Researcher: The target is a DUF1801 domain-containing protein from Bacteroidota.

Target sequence: MLNAVDSFYFKQPEPNQSCLLALRDFILQQDTRITESLKWGTPCFSFRNRMFCFLALTKAPQVPYLLLVEGHRIEHPLLEVGTRKRMKSLTIDPTQDLPFAPIQDILDATLHLYQSGQIKSK

Starting nanobody: QWQLVESGGGLVQAGGSLRLSCTASGFTGRILLMGWYRQTAGNEREWVALILFTGRSGYADSVKGRFTISRDNAKNTVYLQMNSLKPEDTAVYYCTALVAVGAFEPERYWGQGTPVTVSS

The two are predicted to dock like this:
Amino acid sequence: MLNAVDSFYFKQPEPNQSCLLALRDFILQQDTRITESLKWGTPCFSFRNRMFCFLALTKAPQVPYLLLVEGHRIEHPLLEVGTRKRMKSLTIDPTQDLPFAPIQDILDATLHLYQSGQIKSK
Amino acid sequence: QWQLVESGGGLVQAGGSLRLSCTASGFTGRILLMGWYRQTAGNEREWVALILFTGRSGYADSVKGRFTISRDNAKNTVYLQMNSLKPEDTAVYYCTALVAVGAFEPERYWGQGTPVTVSS
Repeated sequence: MLNAVDSFYFKQPEPNQSCLLALRDFILQQDTRITESLKWGTPCFSFRNRMFCFLALTKAPQVPYLLLVEGHRIEHPLLEVGTRKRMKSLTIDPTQDLPFAPIQDILDATLHLYQSGQIKSK
Repeated sequence: QWQLVESGGGLVQAGGSLRLSCTASGFTGRILLMGWYRQTAGNEREWVALILFTGRSGYADSVKGRFTISRDNAKNTVYLQMNSLKPEDTAVYYCTALVAVGAFEPERYWGQGTPVTVSS
């Protein structure tokens, strides 16, 4: 039976649905200790019970983005700060090929903070 | 060559059962989900059921309690067990798969379709 997190993905129209499902899979593949839950109505990925990113949609138009919880500790040219103090985002155009190299670089950088112990587990 | 091959369709009387199968072969990526859609003449394809790589499954309201999707991981095959069939279940049934190709590029694939006719 589909859970609440699965339902978030399957409510989305194309091309967002396929894009988000591919990103979901890619994030989960990075480390077997990553878990997924629904937080504030949005898919949230955690490492050892510490949130590290969200996979969300902008409002209008609805466009996928990654939101990095410890974004302030990560430097990457494509990360956007907006009005946030700590988090940074990467907006993804679902109508184009997914930007594999930037996504991989950003995921490596953020997960390293947790894997190395710089961000303490709970 | 990447393929989805459906089988198990046919003619059955109302109240009867059919089991559809769909085998995925020749792909070079991870299958994120497999599922079934159906289509009647002059209409868009309608979602019927899906099964995630994790094994969780979902159904359209019109088929809940009558249809069951399952998979055989060793064979990359999904099955749709259709019980208590009604004339409104008459359609061409299409297998679909969403695949992460290369590193993670999503691609959706479709089978050629298998006709199911439910007579009253």

Modeller: All structures and effects on binding here are computed, not measured.

Researcher: The first mutant makes the binder edits G58M and P106L. G58 grazes target L2, while P106 in CDR3 rests on target S18, A22 and L98. How does the pair alter recognition?

Modeller: Predicted recognition worsens sharply, with no reliable pose. Either larger side chain might crowd the interface.

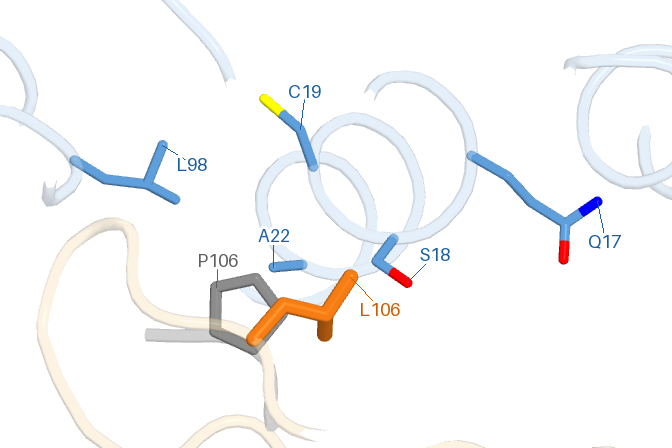
P106L overlaid on the earlier pose near target S18, A22 and L98, with the old side chain gray, the new orange and target residues blue. Each close-up shows one of several predicted models, with close polar atoms joined by dashes; the text follows the consensus of the predictions, so the two can differ.

Researcher: Binder E105 sits by like-charged target D97 and hydrogen-bonds to the target's L98 backbone; binder R108 salt-bridges target E14. Verdict on E105R, P106A and R108K?

Modeller: Neutral, as modelled. R105 gains a salt bridge to target D97, but the backbone bond and E14 bridge go, and A106 keeps only target S18. Gains and losses may cancel.

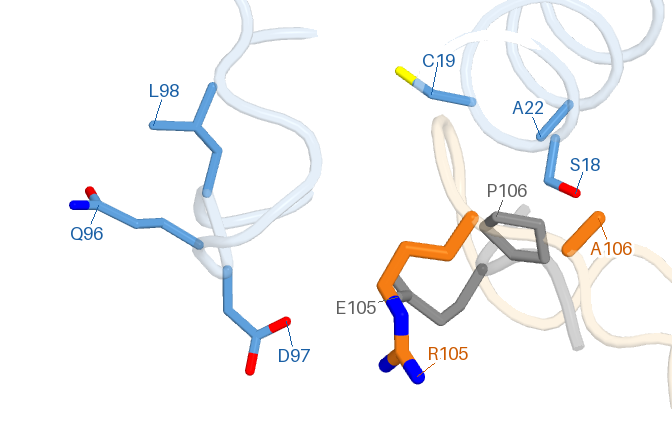
E105R and P106A beside target S18, A22, D97 and L98.

Researcher: In CDR2, R56 touches target M1 and L2 and salt-bridges D6, near the target's positive R24. Binder S57 bonds backbone to backbone with target L2. Would R56Y, S57Y and E105F change binding?

Modeller: Yes, it is predicted to be much weaker, without a dependable pose. Three aromatic rings may fit poorly where polar contacts were.

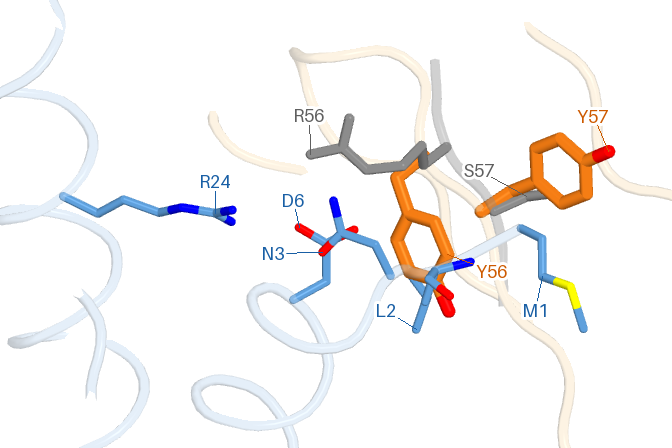
R56Y and S57Y overlaid on the earlier pose near target L2, D6 and R24.

Researcher: Binder F104 nestles among target L23, F26, L98, F100 and I103. Claim: a mutant with R56N, F104G and E105R binds about as well as the current lead. True or false?

Modeller: False; it is expected to bind far worse, and its placement is uncertain. Glycine would vacate that hydrophobic patch, a plausible cause, though not isolated.

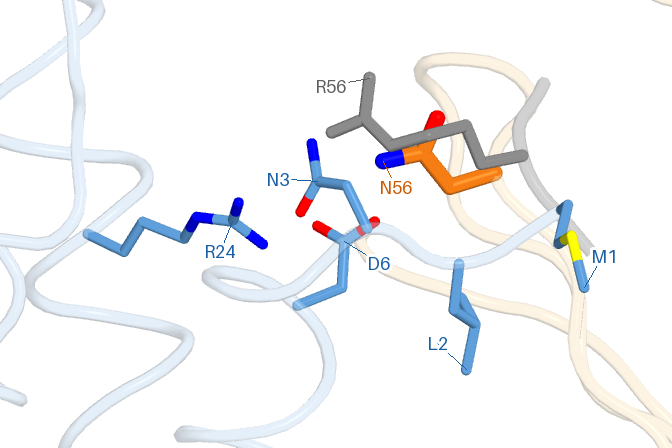
R56N overlaid on the earlier pose near target L2, D6 and R24.

Researcher: Binder A103 touches target F100. How do A103R and P106A affect recognition?

Modeller: It deteriorates greatly in the prediction, leaving no trustworthy pose. Losing proline may loosen CDR3, although an earlier mutant tolerates that loss.

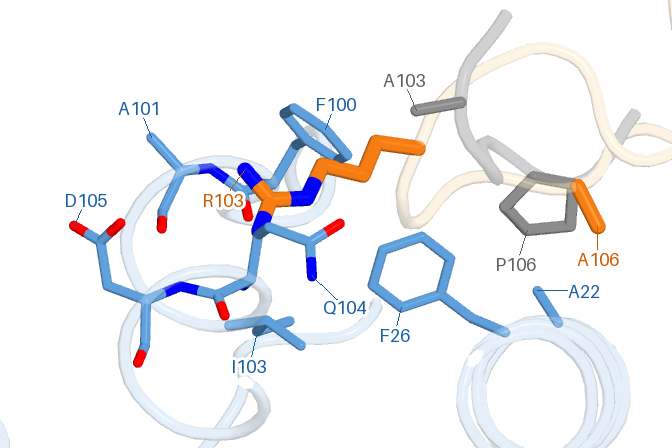
P106A and A103R overlaid on the earlier pose near target A22, F26 and F100.

Researcher: Binder A100 only brushes target D25. Verdict on A100I, A103R and F104I?

Modeller: Strongly beneficial by prediction, so this becomes the current lead. I100 reaches target A22, R103 stays against target F100, and I104 keeps the hydrophobic patch except target L23. Binder R30 loses target Q29. The branched side chains may fit this helical surface better, but no edit earns the credit alone.

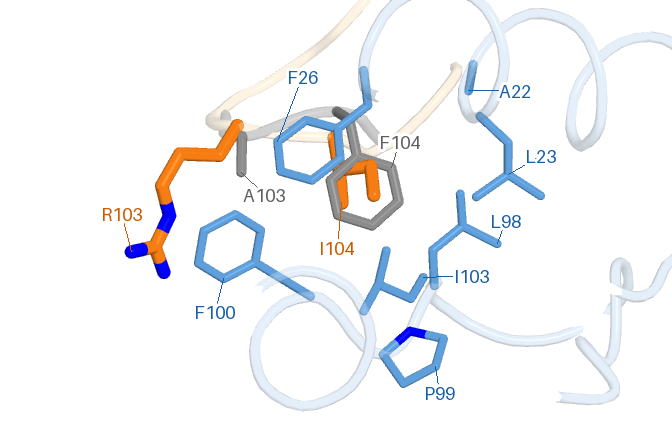
F104I and A103R beside target F26, L98, F100 and I103.

Researcher: Would R56P, S57Y and R103I, at positions contacting target D6, L2 and F100 respectively, make it bind differently?

Modeller: Yes, far more weakly as computed, with no settled pose. Proline cannot keep the D6 salt bridge and may distort CDR2.

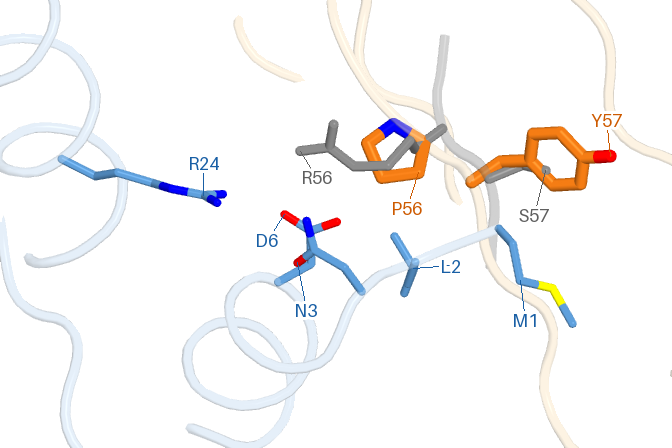
R56P and S57Y overlaid on the earlier pose near target M1, L2 and D6.

Researcher: R56N and R103E replace the arginines at target D6 and F100. Binding stays about equal: true or false?

Modeller: False; predicted binding improves, and both edits enter the current lead. N56 hydrogen-bonds to target D6, and E103 still touches target F100. Binder Y37 and R108 gain hydrogen bonds to target Q17 and S18 respectively, and binder W47 meets target F10, while binder L52 and S57 release target L2. Removing a positive charge near target R24 may help.

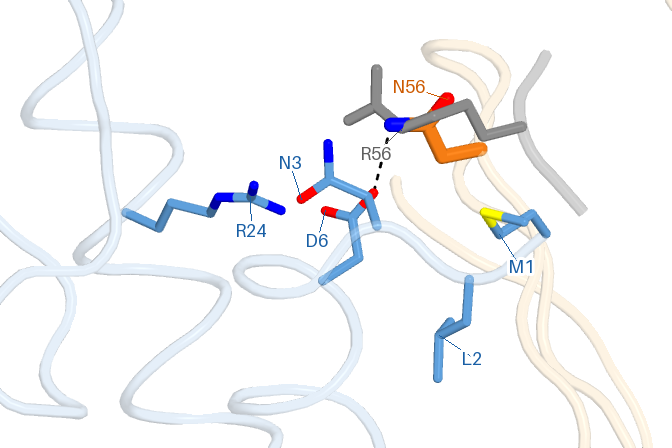
R56N beside target L2, D6 and R24.

Researcher: In CDR1, R30 salt-bridges target D25. Binder E103 lies on target F100, and binder E107 has no stable partner. What do R30Y, E103R and E107R do to recognition?

Modeller: Modelled recognition is essentially unchanged. Y30 lies against target D25 and hydrogen-bonds to it and Q29, perhaps compensating for the salt bridge. R103 keeps target F100, R107 stays unengaged, and binder N56 loses its packing against target D6.

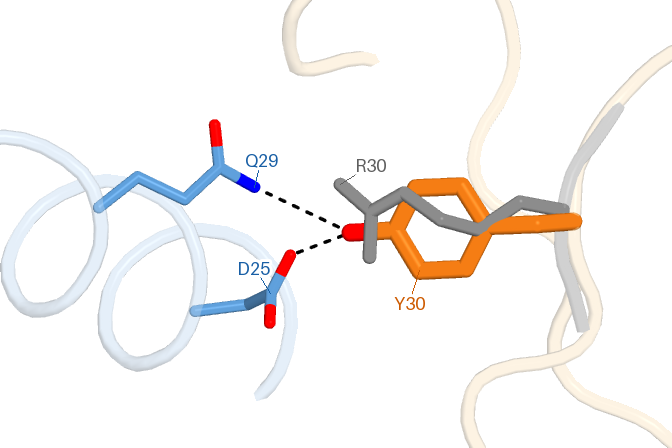
R30Y beside target D25 and Q29.

Researcher: And the verdict on R30Y and E107R with P106A, which replaces the proline on target S18, A22 and L98?

Modeller: Severely detrimental in the prediction, with no credible pose. The previous mutant tolerates the other two edits, so suspicion falls on losing proline's packing and rigidity.

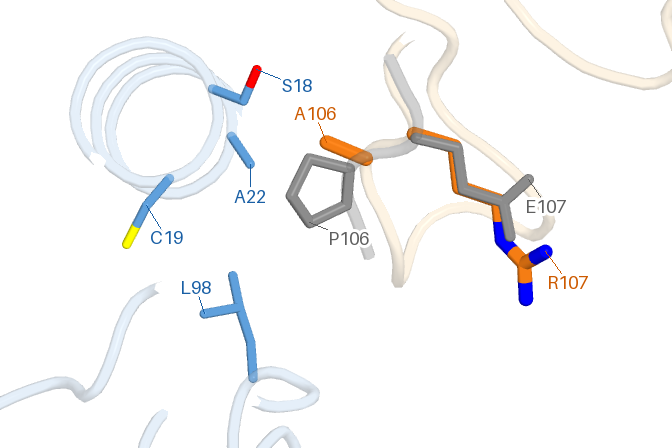
P106A and E107R overlaid on the earlier pose near target S18, A22 and L98.

Researcher: Binder F53 makes no lasting target contact. Would F53S, with R30Y and E103R at the target D25 and F100 contacts, change binding?

Modeller: Yes, expected binding is much weaker and the pose unresolved. Its companions are tolerated elsewhere, implicating F53S. Contacts don't explain this; perhaps the ring supports CDR2's shape.

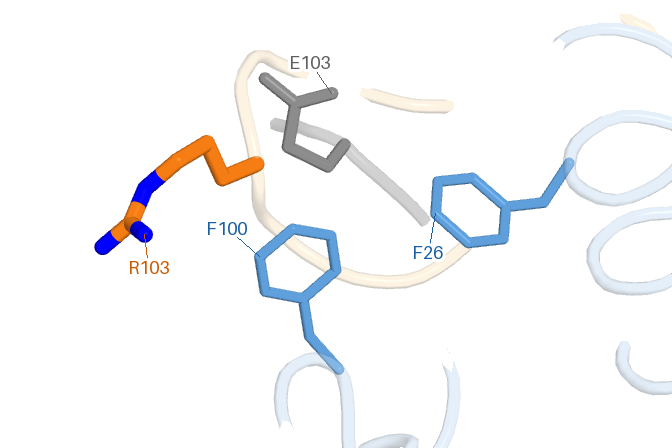
E103R overlaid on the earlier pose near target F26 and F100.

Researcher: Binder L32 rests on target L21 and D25, and binder I104 occupies the hydrophobic patch. Claim: R30K, L32P and I104L leave binding about the same.

Modeller: False; it is predicted to be far worse, without a reliable pose. Proline might bend CDR1 unfavorably, though the two conservative edits cannot be cleared.

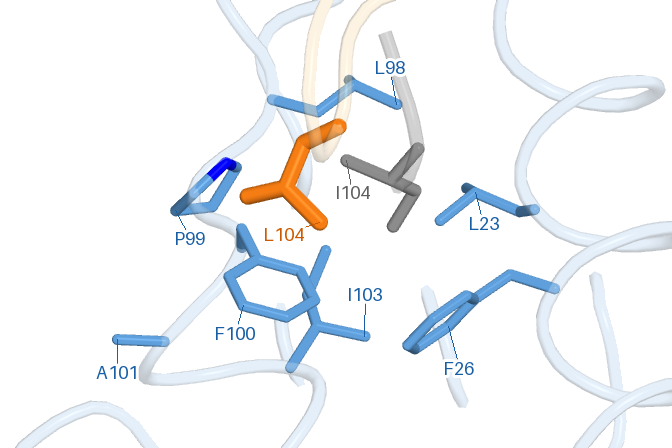
I104L overlaid on the earlier pose near target F26, L98, F100 and I103.

Researcher: How does recognition respond to R30Y, replacing the salt bridge to target D25, and T54N, at a CDR2 position with no regular contact?

Modeller: It stays about level in the prediction. Y30 hydrogen-bonds to target D25 and N54 remains free, apparently an even trade.

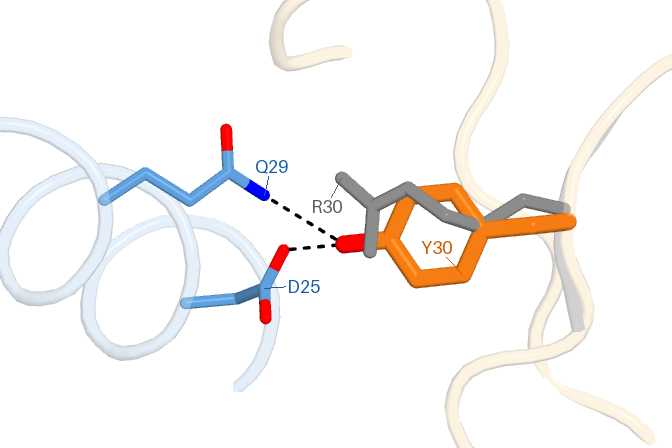
R30Y beside target D25 and Q29.

Researcher: Binder R108 now engages target E14, Q17 and S18, while binder E105 and P106 still hold target L98. Verdict on E105R, P106A and R108K in the current lead?

Modeller: Highly detrimental, as computed, and the pose changes. K108 salt-bridges target D25 and touches Q29; R105 and A106 merely skim the target around F10. These edits are neutral in the starting design, so their effect seems to depend on the surrounding sequence.

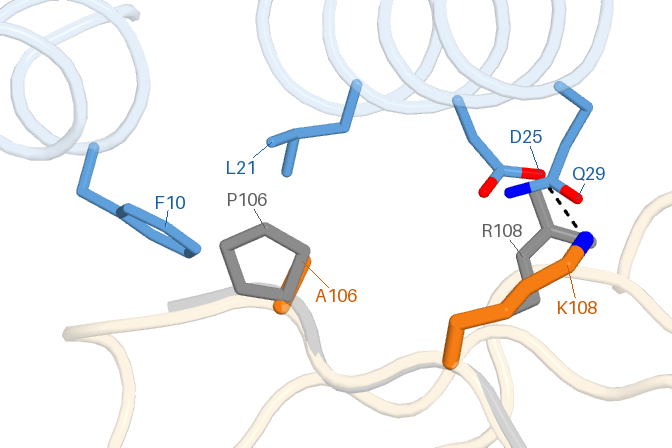
R108K and P106A near target F10, D25 and Q29, with the old binder overlaid on the new pose.

Researcher: Would combining R30Y, T54N and E103R, again changing the contacts with target D25 and F100, make a difference?

Modeller: Yes, binding is predicted to strengthen, and all three join the current lead. Y30 both hydrogen-bonds to and lies against target D25, N54 stays free, and R103 touches target F100. Binder N56 loses its packing on target D6. The first two edits together are neutral, so E103R appears to tip the balance here, though its own contact doesn't show why.

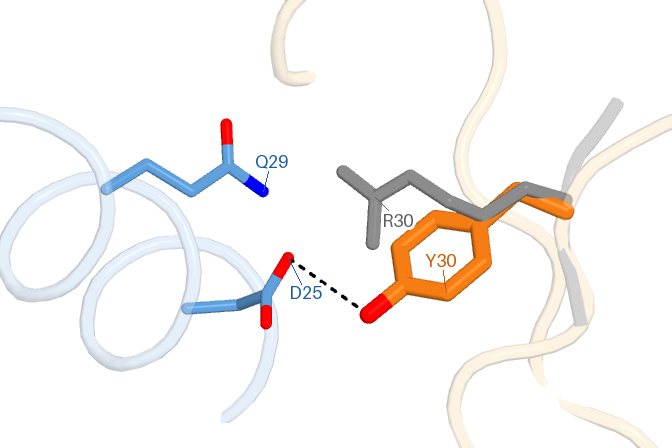
R30Y beside target D25 and Q29.

Researcher: Binder L32 touches target L21 and D25; binder E105 holds the target's L98 backbone beside D97. True or false: L32I with E105R binds about as well as the current lead?

Modeller: False; modelled binding is far worse. I32 trades target L21 for A22, and R105 salt-bridges target D97 but drops the backbone bond. Binder L33, W47 and R103 lose target F10, K11 and F100 respectively. Matching charges apparently cannot offset these losses.

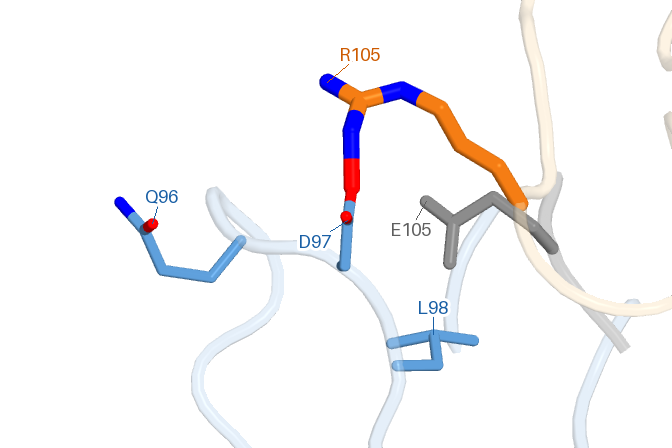
E105R beside target Q96, D97 and L98.

Researcher: Next to L32, binder L33 contacts target F10, while binder Y59 has no consistent partner. How do L32F, L33I and Y59F alter recognition?

Modeller: Predicted recognition falls steeply, and no clear pose emerges. The CDR1 leucines may need their particular shape to fit target L21 and F10.

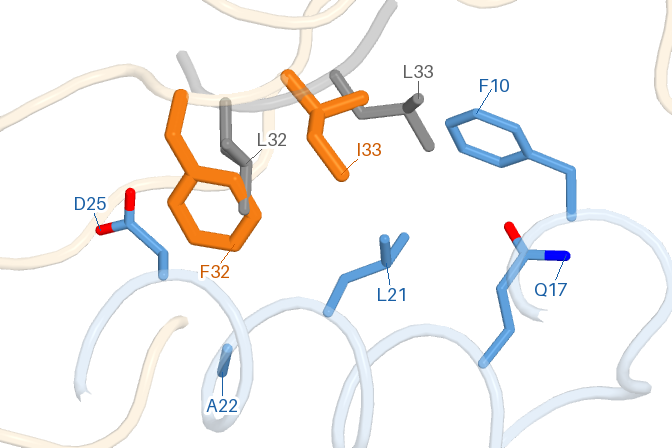
L32F and L33I beside target F10, L21 and D25.

Researcher: Binder Y30 meets target D25, binder I100 meets target A22, and binder R108 holds target E14, Q17 and S18. Verdict on Y30N, I100F and R108S?

Modeller: Very detrimental by prediction, with no convincing pose. Serine is probably too short for arginine's polar network, and phenylalanine may crowd target A22.

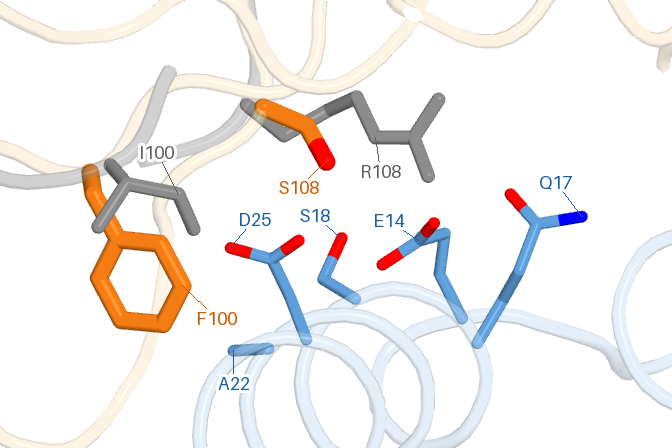
R108S and I100F overlaid on the earlier pose near target E14, Q17, S18 and A22.

Researcher: Which design comes out best overall?

Modeller: The one carrying R30Y, T54N, R56N, A100I, A103R and F104I. Its interface is confidently modelled, and it is predicted to bind far better than the start.

Final sequence: QWQLVESGGGLVQAGGSLRLSCTASGFTGYILLMGWYRQTAGNEREWVALILFNGNSGYADSVKGRFTISRDNAKNTVYLQMNSLKPEDTAVYYCTALVIVGRIEPERYWGQGTPVTVSS

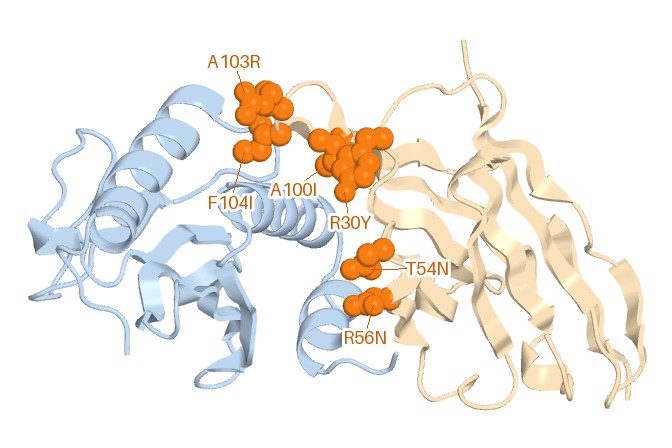
The final complex, with the target pale blue, the binder pale orange and side chains that differ from the start as orange spheres.

Researcher: What does this target want from a binder?

Modeller: The predictions favor hydrophobic side chains over two areas. In CDR3, I104 covers target F26, L98, F100 and I103, with binder I100 and P106 on nearby target A22. Binder L33, W47, L50 and L52 surround target F10, while binder L32 and L98 cover target L21.

Around these, they favor polar partners: binder Y30 for target D25, Y37 for target Q17, N56 for target D6, E105 for the target's L98 backbone, and R108 for target E14, Q17 and S18. Binder position 103 accepts either charge against target F100, with arginine preferred in the final setting.

They disfavor mutants that put proline at binder 32 or 56, glycine at 104 or serine at 53, or otherwise reshape L32. No mutant replacing E105, P106 or R108 improves, even when it pairs charges with target D97. These cautions come from combined edits, so each is an inference.